# Nanobody design against carbon monoxide dehydrogenase subunit G

The target was carbon monoxide dehydrogenase subunit G from a Chloroflexota bacterium, possibly a single domain of it.

Target sequence: MKISGEFTVNAPKQKVWETLNDVEALGSMIPGAKGLREVETDEYTANMDIGIGPIKASFAGNVKIEERDEPNSYTLKVDGNSRHGWMKGTGKVELEEIDAESTLIKADGEIQTGGMIARVGQRMLPGVSKQLMGVFFNNVEKAARKR

Starting nanobody: QVQLVESGGGLVQPGGSLRLSCAASGSIFNLVDMGWYRQAPGKQRELVAHIDFQGSTDYADSVKGRFTISRDNAKNTVYLQMNSLKPEDTAVYYCNEEGFDLDALGRGGAYYYNSWGQGTQVTVSS

Structure prediction before any mutation:
Amino acid sequence: MKISGEFTVNAPKQKVWETLNDVEALGSMIPGAKGLREVETDEYTANMDIGIGPIKASFAGNVKIEERDEPNSYTLKVDGNSRHGWMKGTGKVELEEIDAESTLIKADGEIQTGGMIARVGQRMLPGVSKQLMGVFFNNVEKAARKR
Amino acid sequence: QVQLVESGGGLVQPGGSLRLSCAASGSIFNLVDMGWYRQAPGKQRELVAHIDFQGSTDYADSVKGRFTISRDNAKNTVYLQMNSLKPEDTAVYYCNEEGFDLDALGRGGAYYYNSWGQGTQVTVSS
């Protein structure tokens, strides 16, 4: 499944970049994430609790950042497992300055799911994913503006 | 806790117009999807119109071209403009909000939800 979106964040590009790379802040910005920690450079683990309709899933997951071009872009690879299924994804995040106080974020990628989550996610995942990205980038905006 | 309050219903003659409003509170309104549903006596509740948090809309075939959903994020309000009303449009109209309840009940998670208003009666009759 392809996932894409464009989001305007009302904060300077450099502050947005710094916020996205701040491990302490990142854990509080990801919806449903708990115990985010860096296990080595550009690799993170976390638990996530997500409820969608009748499905309530606790994921244990990894996120790896690759192809970093500071402060412009990076590639994400995500891998998550729960008793109700699994997910794997690859995506590119690009930051573009709109002006001195605002940043355009372009996200483009693919996600694969399996098990019970694939059945629910197949029908609902595009809308749910876009909403969750919206929540995340709203949190990024708030954190970046405090810097 | 999300609260939704509908207003603007009433009695109108066929061919008339009404504008429904729904005031929302208890959520980050610019991050939620909104909708209008209706339920006529003896029927299942059905989707009438939907607007996502980015402003994209979708309509039931039975109302396309007659009804318009819109949102005002500054006022935390969603509207349904209903034109060319027919007796078949008679129903209780419900406002709906879809979003995520973050950290619900102290459980530390992201939980997709639907919240409903109490409804407003629309009656189209001679």

Residues are numbered sequentially along each chain, not by an antibody scheme. All structures and outcomes here were predicted by computer, and none was tested experimentally.

The starting design lay across a helix and a strand of the target. On the helix, the binder's L31 touched V135 and N138, its F53 covered K130, Q131 and G134, and its F100 met V128, Q131 and L132. Binder D33 and the backbone of E98 hydrogen-bonded to target Q131. Along the strand, the binder's A110 and Y112 paired through their backbones with target D49 and G51, while its Y111 rested on G51.

Each trial was built on the reference, the best design up to that point. Mutations were carried forward only when a variant replaced it.

## CDR2 and the strand-facing end of CDR3

Trial 1 changed S to G at position 56 and Y to L at position 111, and came out far behind in the prediction. No reliable binding pose emerged. Binder S56 had made no stable contact, whereas Y111 had lain on target G51. A flat ring can sit closely over a glycine, so its loss may have mattered, though so may the added flexibility in CDR2.

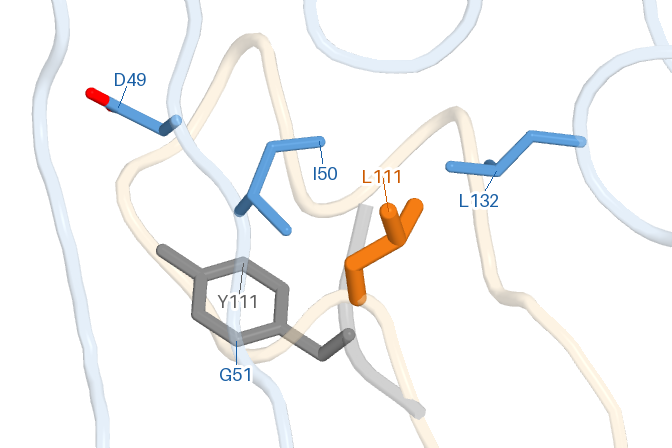
Y to L at position 111, laid onto the earlier design's pose, with the old side chain gray, the new one orange and target D49, I50, G51 and L132 blue. The close-ups each come from a single predicted structure, whose polar contacts are dashed; the description keeps to bonds found in a majority of the models.

In trial 2, R to P at position 107 and A to F at position 110 were predicted to be very damaging. Binder R107 had only grazed target K34, while A110 had touched target P31 and paired with the strand. The variant could not be placed with confidence, and the old contacts did not explain why.

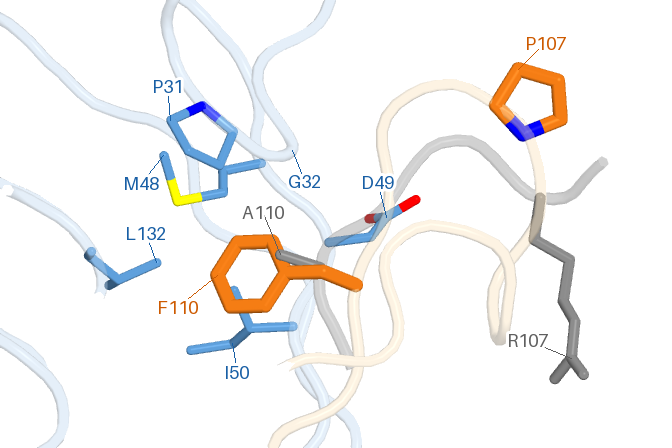
A to F at position 110 and R to P at position 107, near target P31, M48, D49, I50 and L132.

Trial 3 combined Q to W at position 54, F to Y at position 100 and Y to A at position 111. Predicted affinity was much lower, with no dependable pose. The mutations added bulk where the binder had brushed target E6, F7 and K130, put a hydroxyl on the ring facing target V128 and L132, and removed the ring over target G51. Any of these could have contributed.

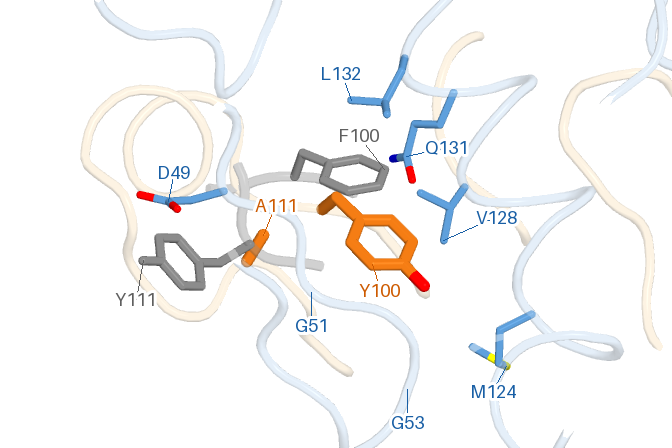
F to Y at position 100 and Y to A at position 111, with target G51, V128, Q131 and L132.

## Between the helix and the strand

Trial 4 made E to N at position 98, F to L at position 100 and R to P at position 107, and the modelled interface improved. Binder N98 kept the backbone bond to target Q131. L100 still met target Q131 and L132 but no longer V128, and P107 had no lasting contact. Elsewhere, binder L105 gained target I50 and K56, and Y111 gained I52. The binder's L31 drew back from target V135 and N138, and its A110 from P31. The mutations may together have let CDR3 settle further along the strand. This variant became the reference.

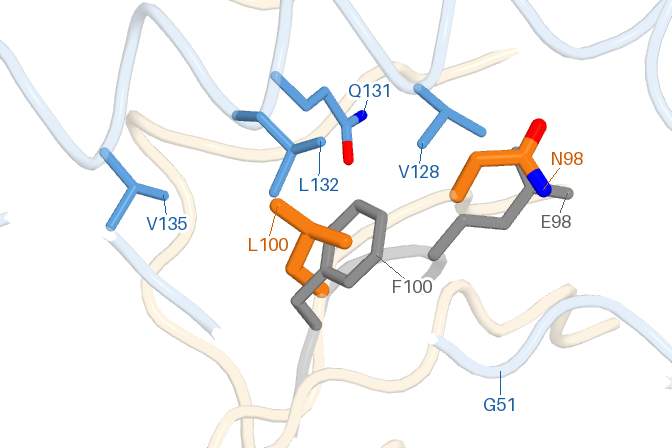
F to L at position 100 and E to N at position 98, beside target V128, Q131, L132 and V135.

With L to Y at position 31, F to V at position 53 and A to P at position 110, trial 5 fell far behind in the prediction and had no trustworthy pose. Binder L31 had been marginal, but F53 had spanned target F7, K130, Q131 and G134, a wide area for valine. Proline also lacks an amide hydrogen, which probably disturbed the pairing of binder position 110 with target D49 and G51.

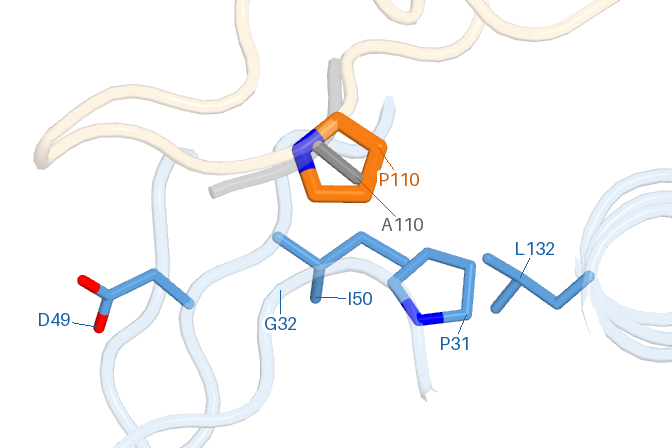
A to P at position 110, with target P31, G32, D49, I50 and L132.

Trial 6 changed L to M at position 105, Y to R at position 111 and Y to F at position 112. The modelled interface deteriorated sharply. Binder M105 kept target I50 and K56 and added G51. R111 retained tyrosine's hydrogen bond to the backbone of target G53, but lost the packing on I52 and G53. F112 stayed paired with target G51 while losing I52 and M124, and binder L100 slipped off target Q131. Preserving these hydrogen bonds was apparently not enough when the packing around them thinned.

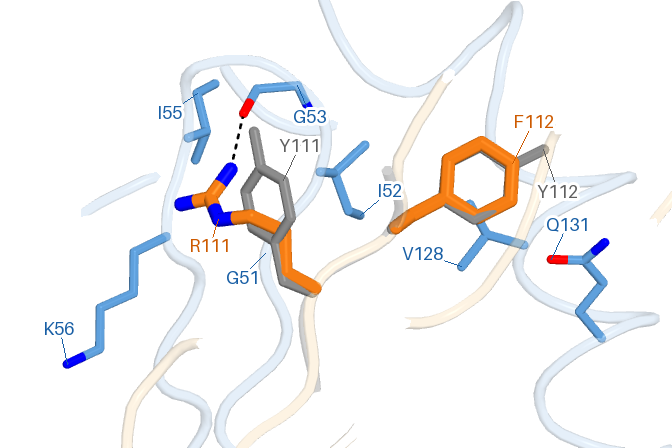
Y to F at position 112 and Y to R at position 111, near target G51, I52, G53, V128 and Q131.

In trial 7, G to K at position 108 and Y to S at position 111 gave much lower predicted affinity. The pose became uncertain. Binder G108 had lightly touched target G32, A33 and D49, so a lysine there might have met repulsion from nearby target K34. Serine was probably too short to replace the tyrosine across target G51, I52 and G53.

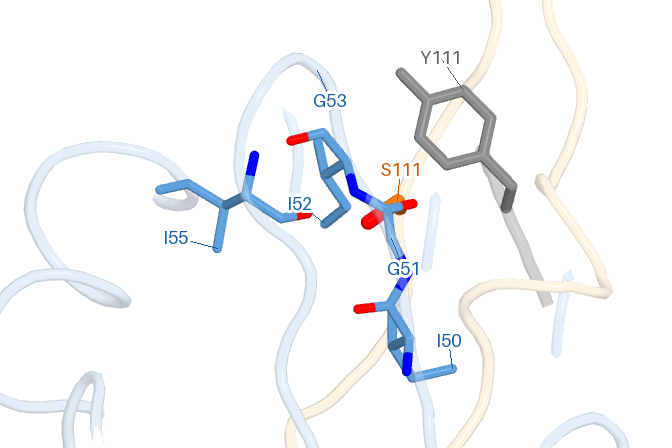
Y to S at position 111, laid onto the earlier design's pose, with target I50, G51, I52 and G53.

## The target's strand and neighbouring loop

Trial 8 changed I to T at position 28 and A to F at position 110, and came out ahead in the prediction. Binder position 28 had no consistent contact before or after. F110 kept the strand pairing and reached target M48, I50, V128 and L132, a hydrophobic patch between strand and helix that plausibly suited the ring. Binder G108 and G109 gained backbone bonds to target D49 and G32 respectively, and L31 met target G134, although Y112 lost target Q131.

Both mutations entered the reference. F110 and P107 were now together as in trial 2, so their effect seemed to depend on the rest of the sequence, perhaps on N98 and the smaller L100.

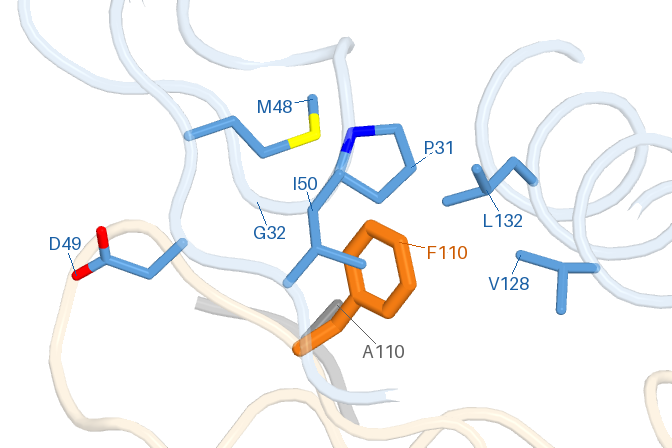
A to F at position 110, among target M48, D49, I50, V128 and L132.

D to E at position 33 and G to F at position 109, in trial 9, were predicted to be strongly harmful. The longer acid lost the hydrogen bond to target Q131. Binder F109 gave up the backbone bond to target G32 and lay on D49, I50, G51 and K56, while binder L105 lost target D49 and I50. The ring seemed to compete with that leucine for the same surface. Binder L31 also left target G134.

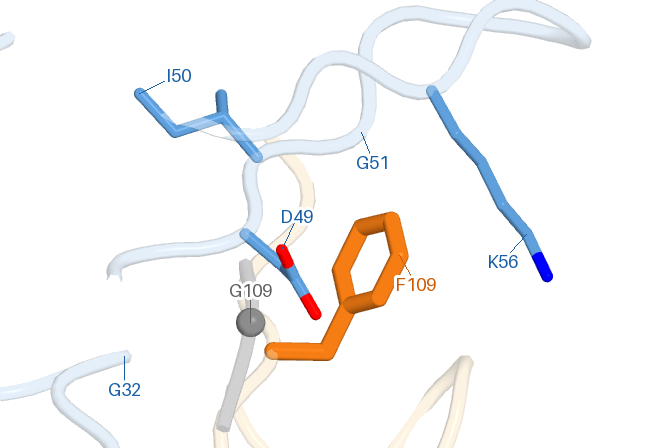
G to F at position 109, with target G32, D49, I50, G51 and K56.

Trial 10 introduced G to K at position 109 and Y to I at position 111, and the modelled interface deteriorated badly. Binder K109 touched target D49, but lost the G32 bond and brought its positive charge close to target K34. I111 scarcely reached target G51 and could not bond to G53. Binder L105 came off the strand, and a new contact between binder Q54 and target F7 evidently did not compensate.

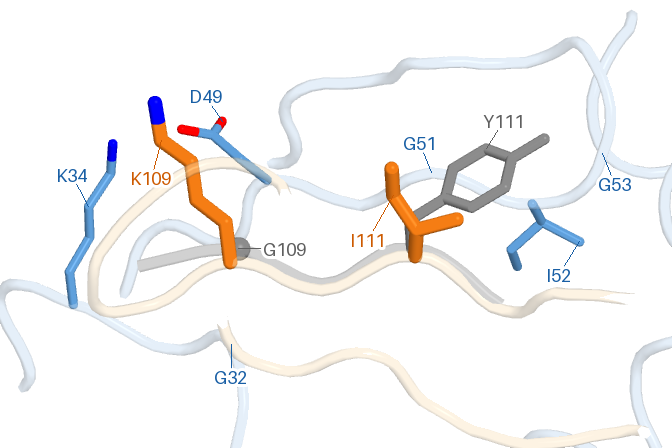
G to K at position 109 and Y to I at position 111, near target G32, K34, D49, G51 and G53.

In trial 11, N to D at position 30 and G to N at position 108 were predicted to be advantageous. Binder position 30 made no stable contact either way. N108 kept the backbone bond to target D49 and added hydrogen bonds to the backbone of target K34 and G35, while binder L31 lost target G134. A short neutral amide suits exposed loop backbone, making N108 the likelier contributor, though it was not tested alone. The reference took both mutations.

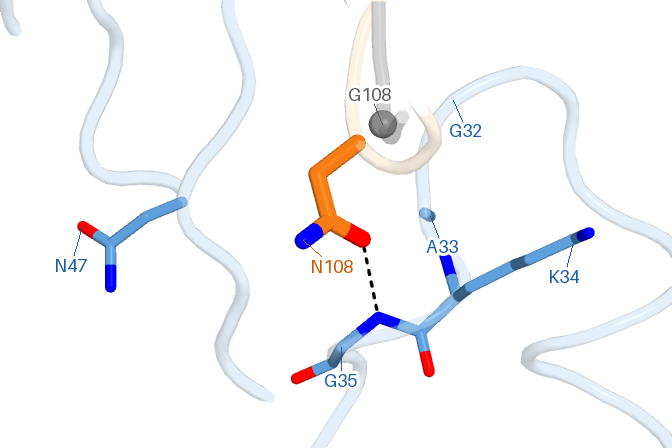
G to N at position 108, beside target G32, A33, K34 and G35.

## Contacts across the CDRs

Trial 12 paired D to S at position 33 with L to Q at position 105, and predicted affinity was far lower. Serine lost the hydrogen bond to target Q131, although the backbone of binder L31 gained one. Polar Q105 only skimmed target D49 and K56 and left I50, a surface probably better suited to leucine. Binder N108 also lost its bonds to the target loop, and Y112 lost target I52.

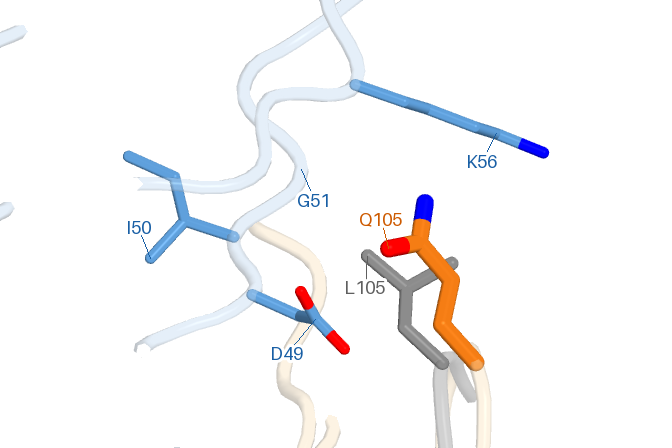
L to Q at position 105, with target D49, I50, G51 and K56.

For trial 13, L to T at position 100 and N to G at position 108, the prediction was a large step backward. Binder T100 kept target L132 and traded packing on Q131 for a backbone bond. G108 stayed paired with target D49 but had no side chain to bond to K34 and G35. These losses seemed to outweigh the extra packing of binder Y111 on target I52 and G53.

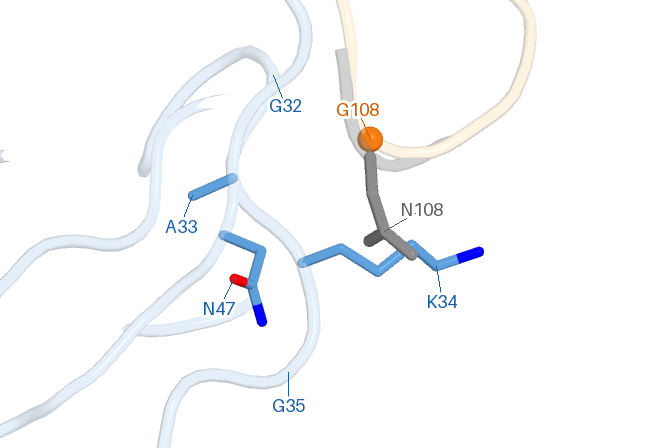
N to G at position 108, with target G32, A33, K34, G35 and N47.

Trial 14 changed F to L at position 53 and L to I at position 105, and came out far behind in the prediction. Binder L53 kept target K130 and Q131 but lost F7 and G134. I105 retained only target I50, and binder N108 lost its bond to target G35. The binder's L31 gained target G134, and its Q54 gained G5 and E6. Both replacements were hydrophobic, which suggested that shape and reach mattered too.

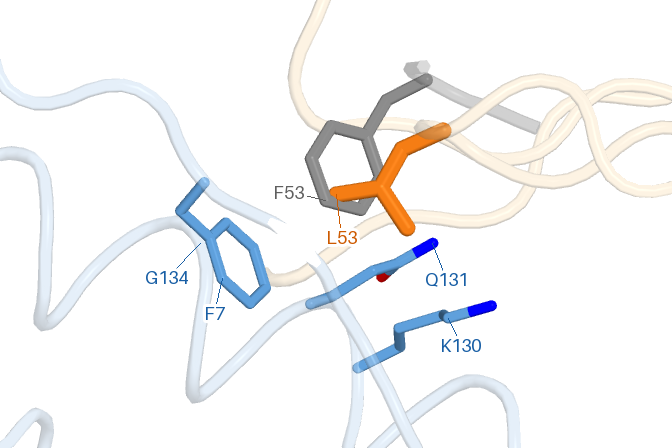
F to L at position 53, near target F7, K130, Q131 and G134.

In trial 15, F to H at position 53, L to G at position 100 and N to S at position 108 were predicted to be severely damaging. No convincing pose was found. The mutations put a more polar ring against the target helix, removed the side chain on target L132 and shortened the one reaching target K34 and G35. Their effects could not be separated.

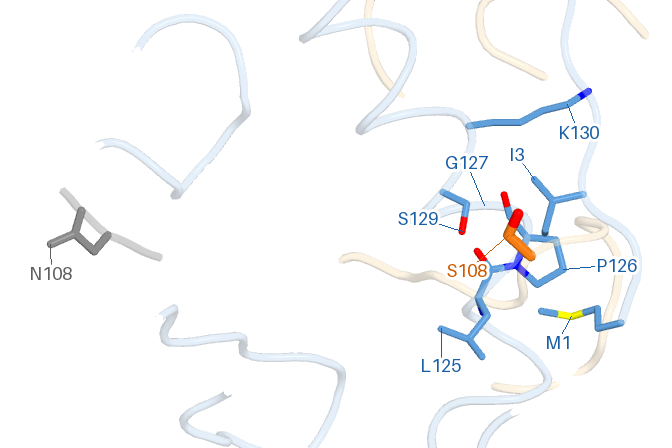
N to S at position 108, laid onto the earlier design's pose, with target M1, I3, L125, P126 and K130.

Trial 16 made D to E at position 33, G to D at position 99 and F to I at position 110. Predicted affinity dropped steeply, and the pose was unresolved. Glutamate again replaced a binder residue bonded to target Q131, and a charge appeared where binder G99 had just brushed it. Isoleucine may also have fitted target M48, I50 and L132 less well than the ring.

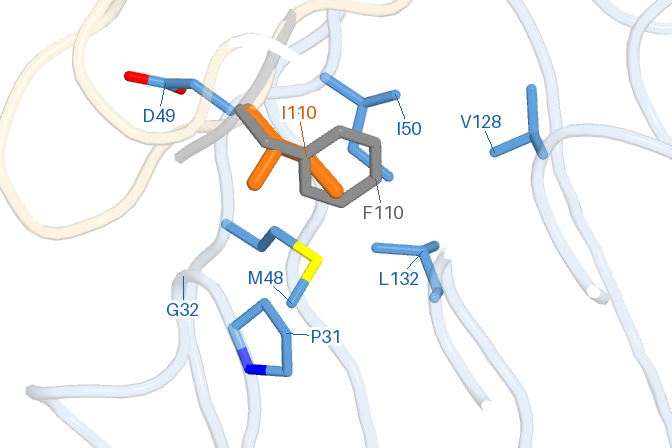
F to I at position 110, among target M48, D49, I50, V128 and L132.

Trial 17 combined Q to E at position 54 with N to G at position 108, and the modelled interface deteriorated greatly. Binder E54 formed a salt bridge with target K130 but lost the hydrogen bond to the backbone of target E6. G108 again lost the bonds to target K34 and G35. The salt bridge apparently did not repay these losses, perhaps because binder D52 already paired with that lysine in the reference.

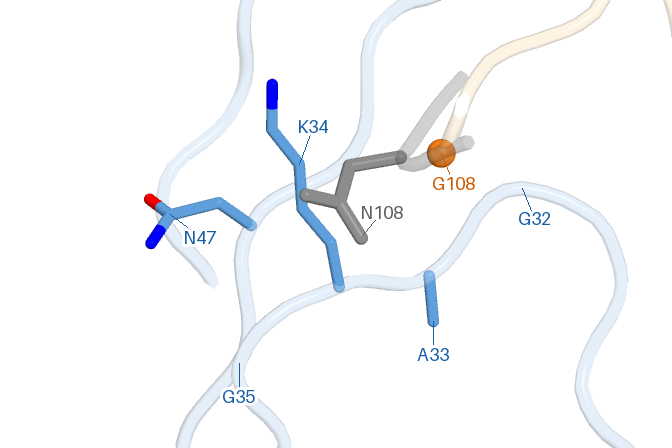
N to G at position 108, near target G32, A33, K34 and G35.

## What this target wants from a binder

The best design was the variant from trial 11, which was predicted to be far better than the start and had a confidently modelled interface. It carried T28, D30, N98, L100, P107, N108 and F110 from trials 4, 8 and 11.

Final sequence: QVQLVESGGGLVQPGGSLRLSCAASGSTFDLVDMGWYRQAPGKQRELVAHIDFQGSTDYADSVKGRFTISRDNAKNTVYLQMNSLKPEDTAVYYCNENGLDLDALGPNGFYYYNSWGQGTQVTVSS

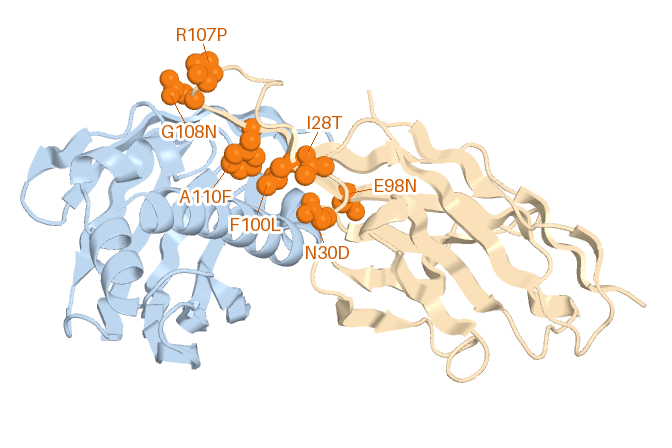
The final complex, with the target pale blue, the binder pale orange and side chains that differ from the start as orange spheres.

Mutations always came in groups, so preferences at single positions remain inferences. Along the strand, the predictions favored backbone pairing of binder positions 108, 110 and 112 with target D49 and G51. Around that pairing they favored binder F110 against target M48, I50 and L132, Y111 over G51, Y112 against I52 and the helix, and L105 on D49, I50 and K56. At the target loop, they favored a neutral amide at binder position 108 and glycine at 109.

On the helix side, the predictions favored surrounding target Q131 with the binder's short acid D33, aromatic F53, aliphatic L100 and the backbone of N98. Binder D52 supplied a charge for target K130, and Q54 an amide for the backbone of target E6.

The predictions argued against proline in the paired backbone at binder position 110, lysine near target K34 and bulk at binder position 109. Every variant that replaced the binder's D33, F53, L105 or Y111 fell far behind, even with a chemically similar side chain.